Variants of an antibody Fv modelled against an ABM domain-containing protein

The target was an ABM domain-containing protein from Enterobacterales, or possibly one domain of it. The site comprised a helix, the loop and strand that follow it, and a nearby loop from earlier in the chain, and it presented both charged and nonpolar side chains.

Target sequence: MHSLINVIAYITAKPGHETIVERALKVAEQAVQAEAGCQSYVLTQDIQQPRRYVMLECWSSQDALDTHMQQPPFKTLLAEIDGLAELEVVVTKTLAE

Starting Fv: VH: QVQLQESGPGLVKPSETLSLTCTVSGFSIKGDIWHWVRQAPGKGLEWLGVILSTSLTFYNTPFTSRLTISVDTSKNQFSLKLSSVTAADTAVYYCARIFGGYFAHWGQGTLVTVSS VL: EIVLTQSPDFQSVTPKEKVTITCRASQSIDDKLHWYQQKPDQSPKLLIKHASELLSGIPSRFSGSGSGTDFTLTINSLEAEDAATYYCQQSFNLAITFGQGTKLEIK

Predicted structure:
Amino acid sequence: MHSLINVIAYITAKPGHETIVERALKVAEQAVQAEAGCQSYVLTQDIQQPRRYVMLECWSSQDALDTHMQQPPFKTLLAEIDGLAELEVVVTKTLAE
Amino acid sequence: QVQLQESGPGLVKPSETLSLTCTVSGFSIKGDIWHWVRQAPGKGLEWLGVILSTSLTFYNTPFTSRLTISVDTSKNQFSLKLSSVTAADTAVYYCARIFGGYFAHWGQGTLVTVSS
Amino acid sequence: EIVLTQSPDFQSVTPKEKVTITCRASQSIDDKLHWYQQKPDQSPKLLIKHASELLSGIPSRFSGSGSGTDFTLTINSLEAEDAATYYCQQSFNLAITFGQGTKLEIK
């Protein structure tokens, strides 16, 4: 039995780069929906920190997540925000009952 | 004010592991993407790979089996290890940072010679 | 992999001449191409970003043009200090590539 893999990706745009970063994240959000193993991929914004975006992700397996990270939508996103945003990523497994 | 400085041994024996560290000053490495580039004597620039402060890495295809890039946010450093080196790995190694697609910051570069 | 092919590999030039260096990409990269100058024993120095945007402090004799697959770096009146190797670099995706370089020498 394999646990689902969750990802909490924090993307904080540097001052003055919010519009570019948000557009890149929205493009990635739409493109990733069709990737194998993508259970959810939802762009959200921190209510208290508007420059901080959070991508809430769920993947069917570690292999699905690893494949996603090698796919063009994610690589294009990273290329577009390189130097314009700070990224932090937390990967979790769903705890069974 | 962002400064990048490579450090490590300048001479490595064939078949051993080349190991370098980039120290970043004037800027926190947390959250950003950090690059390694090299240049063999008399040759062009070759991108090696990147690391995010979360340890997510992407390597240039020829190096995927030999290259490890790592990060230590507490020391504000990131590092490169290249295993099983040969004379072809003799090069100046640069750490670097991109801004908006282009390399905005380069270290001074450090020559690593692979020789018996 | 996006391959960048520069032309020429080497050129011996006279001061005051116009010099043109080309970079051709193996696929469209929009305007995500950047030009660097490198002198011996130095780190590369950015000249032009995004195909045509000249960096502050770079002499106006340097210019860049192009989009898609074909890009050009022009030096309109070469000076002796421009003897160097020039590289193009693409940032269309995370897998960065450089052109092979163009070395300019003074006659």

All structures and outcomes below were computed predictions rather than measurements, and real binding may differ. Residues were numbered sequentially along each chain, not by an antibody scheme. Binder residues are marked VH or VL, and unmarked residues belong to the target. Each step mutated the parent sequence, meaning the best design up to that point, and was compared with it.

1. For the variant with glutamate in place of VL Asn93, the predicted strength of binding grew greatly. The asparagine, in CDR-L3, had only grazed Ala79, whereas the glutamate rested against Lys75 on the target helix. An acid may suit the surroundings of that lysine, although no salt bridge was seen. VL Leu94 gained a backbone hydrogen bond with Lys75, VH Ser55 bonded to the backbone of Val89, and VH Leu52 met Leu78. In exchange, VH Thr54 left Glu88, and VH Phe58 left Phe74 and Leu78. The mutation was carried forward.

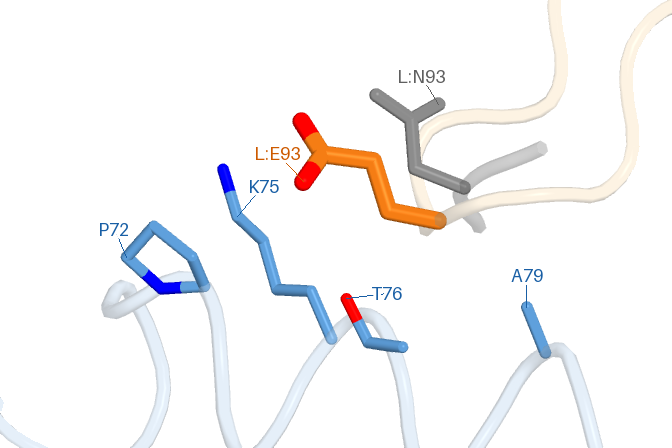
Glutamate in place of VL Asn93, with the old side chain in gray, the new one in orange, and target residues Pro72, Lys75, Thr76 and Ala79 in blue. Here and below, any dashes link polar atoms that lie close in one sampled model; a bond that most other predictions lack is treated as absent in the text.

2. Serine in place of VH Phe27 was predicted to leave the Fv less able to bind the target. This CDR-H1 phenylalanine had made only marginal contact with Lys14, and the serine made no consistent contact. So small a difference did not readily explain the result, and the parent sequence was kept.

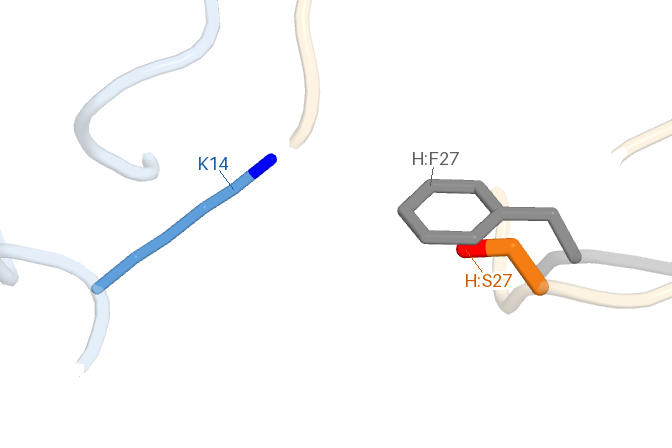
Serine in place of VH Phe27, shown with target Lys14.

3. With leucine in place of VH His35, the modelled hold on the target loosened sharply. The histidine, in CDR-H1, had formed a hydrogen bond to Asp82 in the loop after the target helix. The variant could not be placed reliably on the target, but leucine cannot make that bond, which may have left the carboxylate short of a polar partner. The histidine was retained.

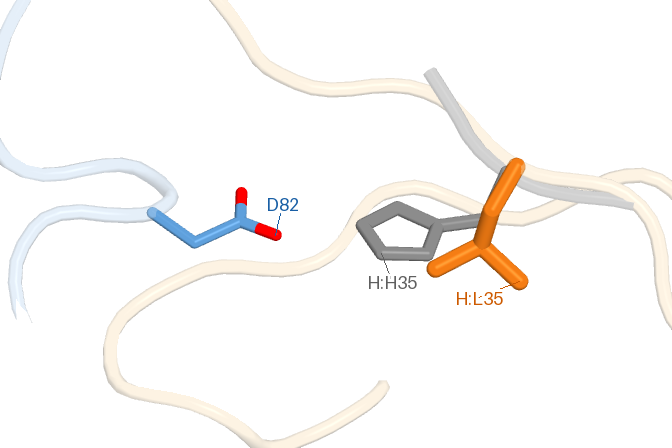
Leucine in place of VH His35, overlaid on the parent's pose beside target Asp82.

4. With methionine in place of VH Leu56, the predicted interface was plausibly more stable. The leucine, in CDR-H2, had lain against Met69, and the methionine reached both Met69 and Val89. Its longer, flexible side chain probably fitted the nonpolar surface between helix and strand better. Contact with Leu87 meanwhile passed from VH Leu52 to VH Ile33. This variant became the parent sequence.

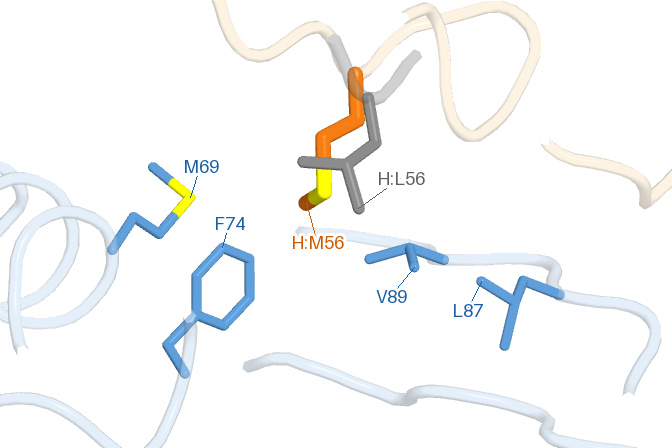
Methionine in place of VH Leu56, shown with target Met69, Phe74, Leu87 and Val89.

5. By the model's reckoning, the variant with phenylalanine in place of VH Ile98 and isoleucine in place of VL Leu94 was a far weaker binder than the parent sequence. VH Ile98, in CDR-H3, had sat against Asp82, while VL Leu94 had touched Lys75 and Leu78 and shared a backbone hydrogen bond with the former. No dependable arrangement of the complex emerged. Either the added bulk or the altered branching could have been responsible, and neither mutation was kept.

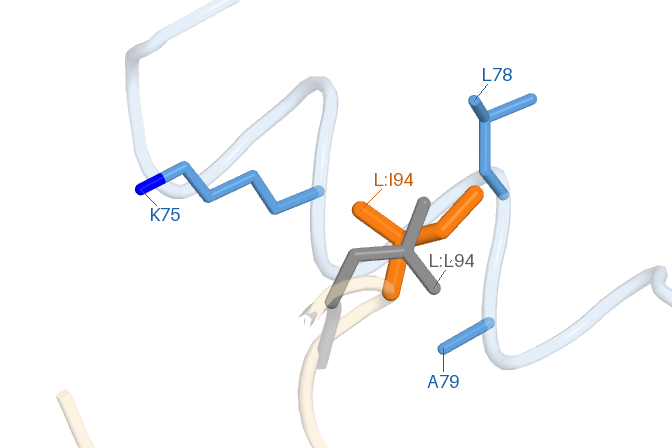
Isoleucine in place of VL Leu94, overlaid on the parent's pose with target Lys75, Leu78 and Ala79.

6. For the variant with histidine in place of VH Asp32, the computed strength of binding persisted at about the same level. The aspartate, in CDR-H1, had formed a salt bridge with Lys14 but also lay near the like charge of Glu86. The histidine instead leaned on Glu86, so relief from repulsion may have offset the lost ion pair. The mutation was not adopted.

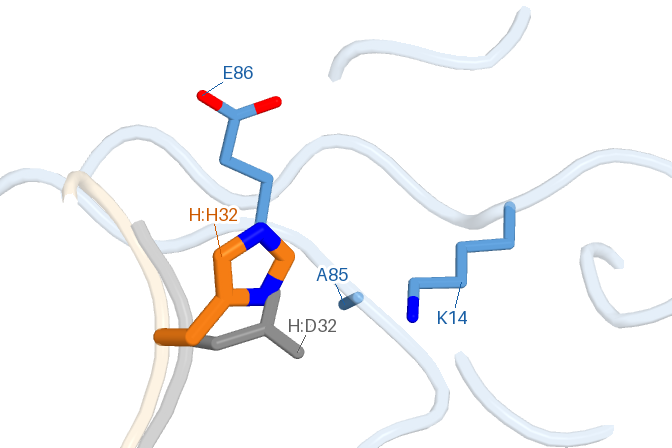
Histidine in place of VH Asp32, shown with target Lys14, Ala85 and Glu86.

7. Aspartate in place of VL Lys32 was expected to leave the Fv less able to bind. The lysine, in CDR-L1, had lightly brushed Glu80, and the aspartate found no lasting partner. Reversing a positive charge near an acidic target residue was probably unfavorable even without close contact. The lysine stayed.

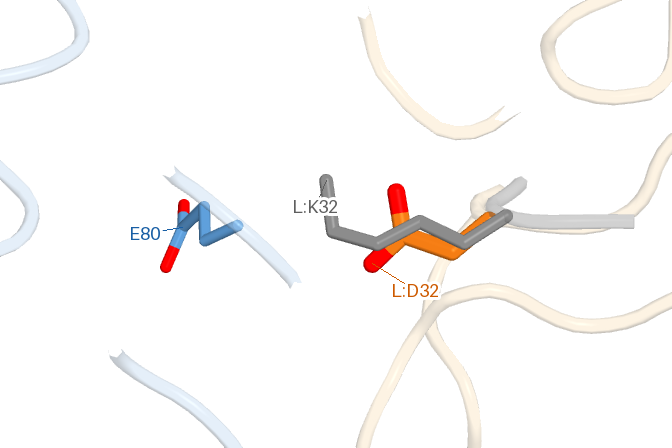
Aspartate in place of VL Lys32, shown with target Glu80.

8. With proline in place of both VH Phe27 and VH Phe58, the predicted hold on the target was essentially unchanged. VH Pro27 gave up the faint contact with Lys14, and VH Pro58, in CDR-H2, met Phe74 where the phenylalanine had met Lys75. VH Ile33 gained contact with Leu78, VH Leu52 with Phe74, and VH Ser55 with Val91, while VH Met56 lost Val89. The repacking may have balanced the losses, and neither aromatic ring appeared indispensable. The parent sequence was retained.

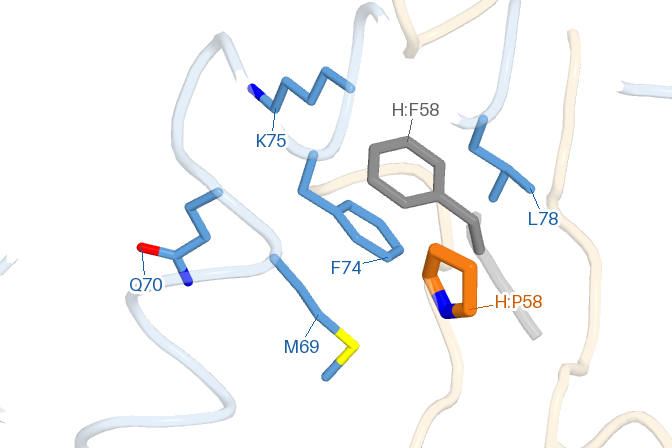
Proline in place of VH Phe58, shown with target Met69, Gln70, Phe74, Lys75 and Leu78.

9. With valine in place of VH Met56, the modelled interface was plausibly less stable. Methionine had spanned Met69 and Val89, whereas valine scarcely reached Met69. Together with step 4, this suggested that the position needed length as well as nonpolar character. Methionine was kept.

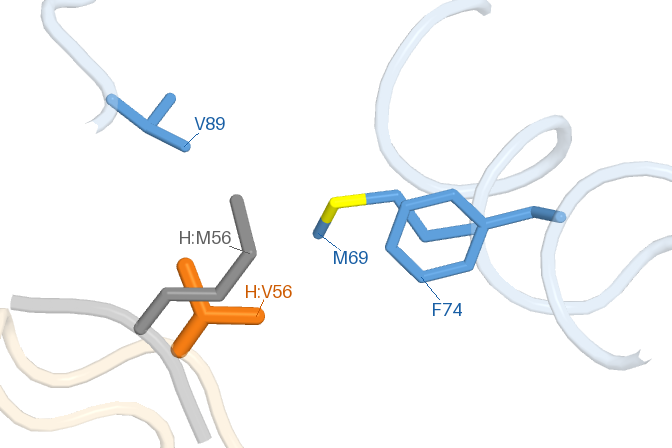
Valine in place of VH Met56, shown with target Met69, Phe74 and Val89.

10. The model rated the variant with lysine in place of VH Leu52 a much weaker binder than the parent sequence. This CDR-H2 leucine had made a hydrophobic contact with Leu78. The variant's position on the target was uncertain, but burying a charge against that nonpolar surface was a likely cost. The mutation was dropped.

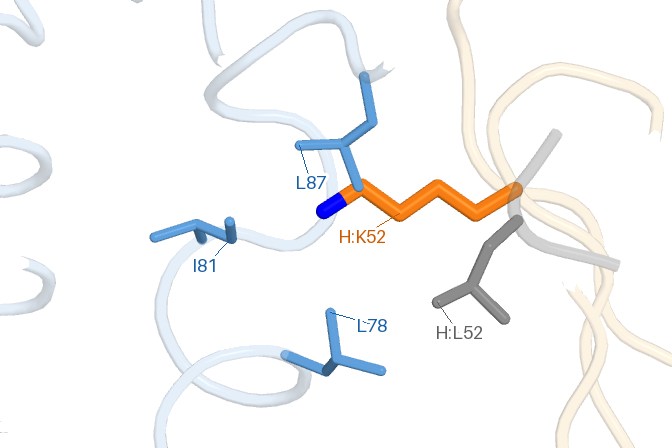
Lysine in place of VH Leu52, overlaid on the parent's pose with target Leu78, Ile81 and Leu87.

11. For the variant with lysine in place of VH Ser53, the predicted strength of binding shrank drastically. The serine, in CDR-H2, had only skimmed Leu87, and the variant gave no trustworthy complex from which to read contacts. A long, charged side chain may not have fitted so near the target strand. Serine remained.

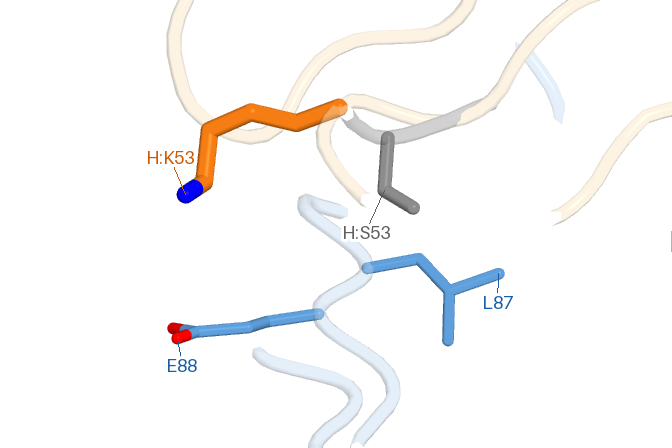
Lysine in place of VH Ser53, shown with target Leu87 and Glu88.

12. Phenylalanine in place of VH Met56, together with asparagine in place of VL Glu93, was predicted to leave the Fv far less able to bind. The methionine had contacted Met69 and Val89, and the glutamate Lys75, but their replacements could not be located with confidence. The VL mutation reversed step 1 and might alone have explained the decline, so the effect of phenylalanine was unresolved. Both were discarded.

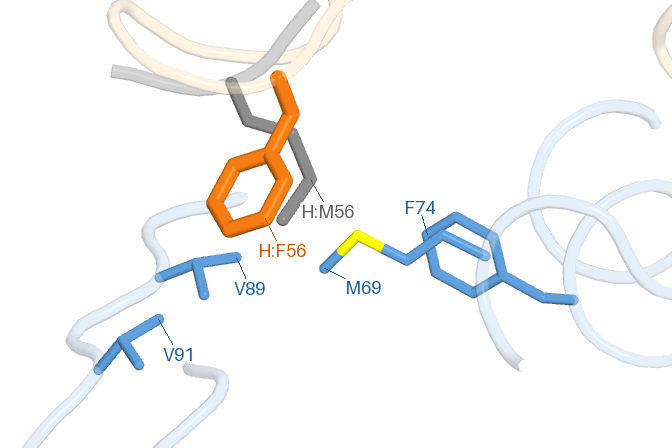
Phenylalanine in place of VH Met56, shown with target Met69, Phe74, Val89 and Val91.

13. With aspartate in place of VH His35, the computed hold on the target loosened greatly. No reliable binding mode was obtained. Aspartate would have set a negative charge beside Asp82, where histidine had offered a hydrogen bond. Since leucine had also fared poorly, the simplest inference was that this bond mattered, and histidine was again kept.

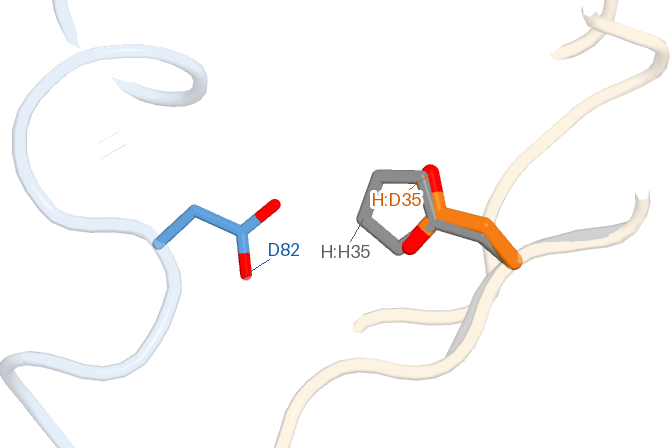
Aspartate in place of VH His35, overlaid on the parent's pose beside target Asp82.

14. With lysine in place of VH Gly31, the predicted interface was plausibly much less stable. The glycine, in CDR-H1, had shared a backbone hydrogen bond with Leu87. The lysine instead lay along Glu86 and formed a salt bridge with it. Glycine may have allowed a close approach or loop shape that the ion pair could not make up for. The mutation was set aside.

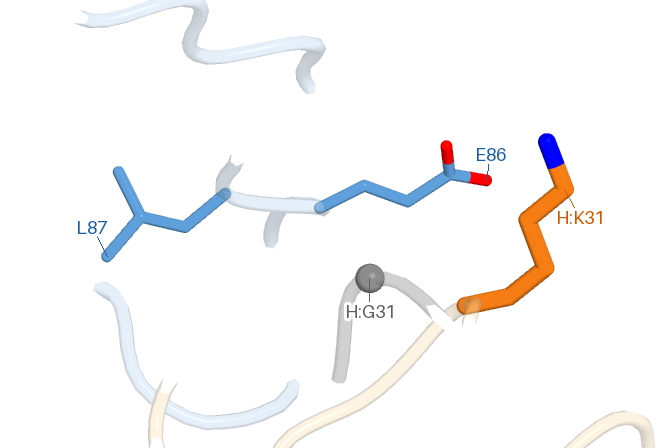
Lysine in place of VH Gly31, shown with target Glu86 and Leu87.

15. By the model's estimate, the variant with phenylalanine in place of VH Met56 and arginine in place of VH Ile98 bound far more weakly than the parent sequence. The methionine had covered Met69 and Val89, and the isoleucine had abutted Asp82. Although arginine could in principle pair with that aspartate, the variant settled into no well-defined complex. The two effects could not be separated, and neither mutation was carried forward.

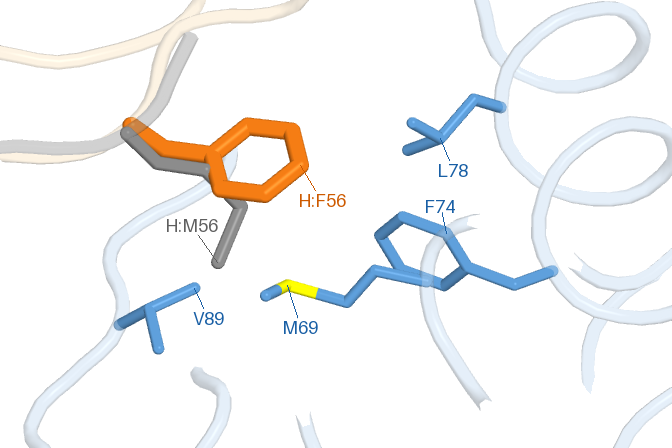
Phenylalanine in place of VH Met56, shown with target Met69, Phe74, Leu78 and Val89.

16. For the variant with tryptophan in place of VH Arg97, the expected strength of binding fell steeply. The arginine, at the base of CDR-H3, had been near the like charge of Lys14, and the tryptophan made only glancing contact with Lys14 and Gly83. The contacts did not explain the loss, since an apparent repulsion had been removed. The arginine, which may have supported the loop's shape, was retained.

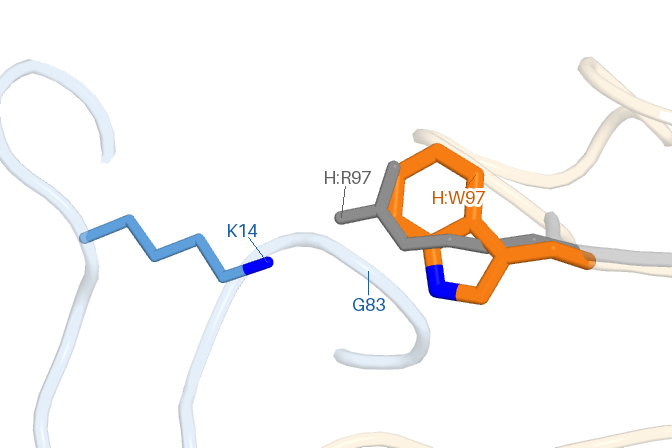
Tryptophan in place of VH Arg97, shown with target Lys14 and Gly83.

17. Asparagine in place of VH Ile33, together with serine in place of VH Thr54, was predicted to leave the Fv better able to bind. The CDR-H1 isoleucine had touched Asp82 and Leu87; the asparagine stayed against Asp82 and added a hydrogen bond to it. The CDR-H2 threonine had lacked a consistent partner, whereas the serine lay against Leu87 and bonded to it backbone to backbone. VH Ser53 also gained a hydrogen bond to the Leu87 backbone, while VH Gly31 lost its own. VH Phe58 shifted from Lys75 to Leu78, VL Glu93 reached Thr76, and VH Met56 lost Val89. The new hydrogen bonds probably helped, but neither mutation could be credited alone. Both were kept.

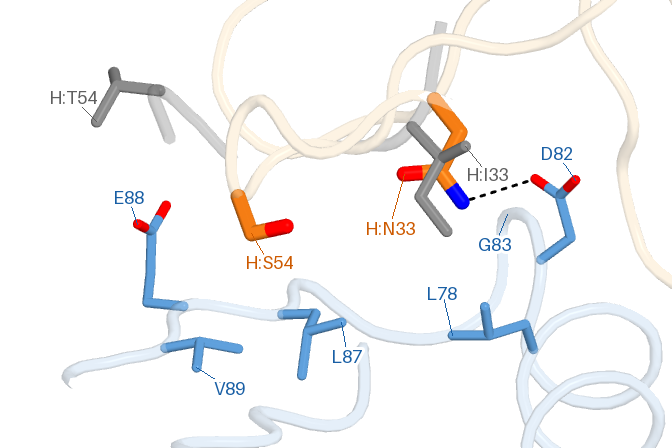
Asparagine in place of VH Ile33 and serine in place of VH Thr54, shown with target Leu78, Asp82, Gly83, Leu87, Glu88 and Val89.

The best design overall was that of step 17, which differed from the start by VH Asn33, VH Ser54, VH Met56 and VL Glu93. It was predicted to bind far better than the starting Fv, and its interface was modelled with confidence.

Final Fv: VH: QVQLQESGPGLVKPSETLSLTCTVSGFSIKGDNWHWVRQAPGKGLEWLGVILSSSMTFYNTPFTSRLTISVDTSKNQFSLKLSSVTAADTAVYYCARIFGGYFAHWGQGTLVTVSS VL: EIVLTQSPDFQSVTPKEKVTITCRASQSIDDKLHWYQQKPDQSPKLLIKHASELLSGIPSRFSGSGSGTDFTLTINSLEAEDAATYYCQQSFELAITFGQGTKLEIK

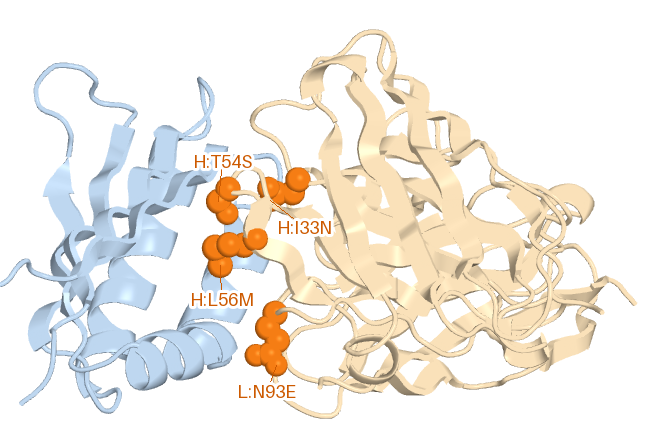
The whole final complex, with the target in pale blue, the Fv in pale orange, and the side chains that differ from the start as orange spheres.

Taken together, the predictions favored a binder that surrounded Asp82 with hydrogen-bond donors, supplied by VH His35, VH Asn33 and the backbone of VH Gly100. Alongside them, VH Ile98 lay against Asp82, and VH Phe99 covered His17, Gly83 and Leu84. On the helix, they favored aliphatic side chains against Leu78 (VH Leu52 and VL Leu94), a long, flexible, nonpolar one near Met69 (VH Met56), and glutamate at VL position 93 beside Lys75. Along the strand, small residues at VH positions 31, 53 and 54 appeared to suit a close approach to the Leu87 backbone. The final model also paired VL Lys32 with Glu80 and VH Asp32 with Lys14, although the latter salt bridge was replaceable.

The predictions disfavored leucine or aspartate at VH position 35, lysine at VH positions 31, 52 and 53, a short side chain at VH position 56, and an acid at VL position 32. Serine at VH position 27 and tryptophan at VH position 97 were also unfavorable, for reasons the contacts did not reveal. Bulkier residues at VH positions 56 and 98 and isoleucine at VL position 94 fared poorly but were tested only in double mutants, so the evidence against each was weaker.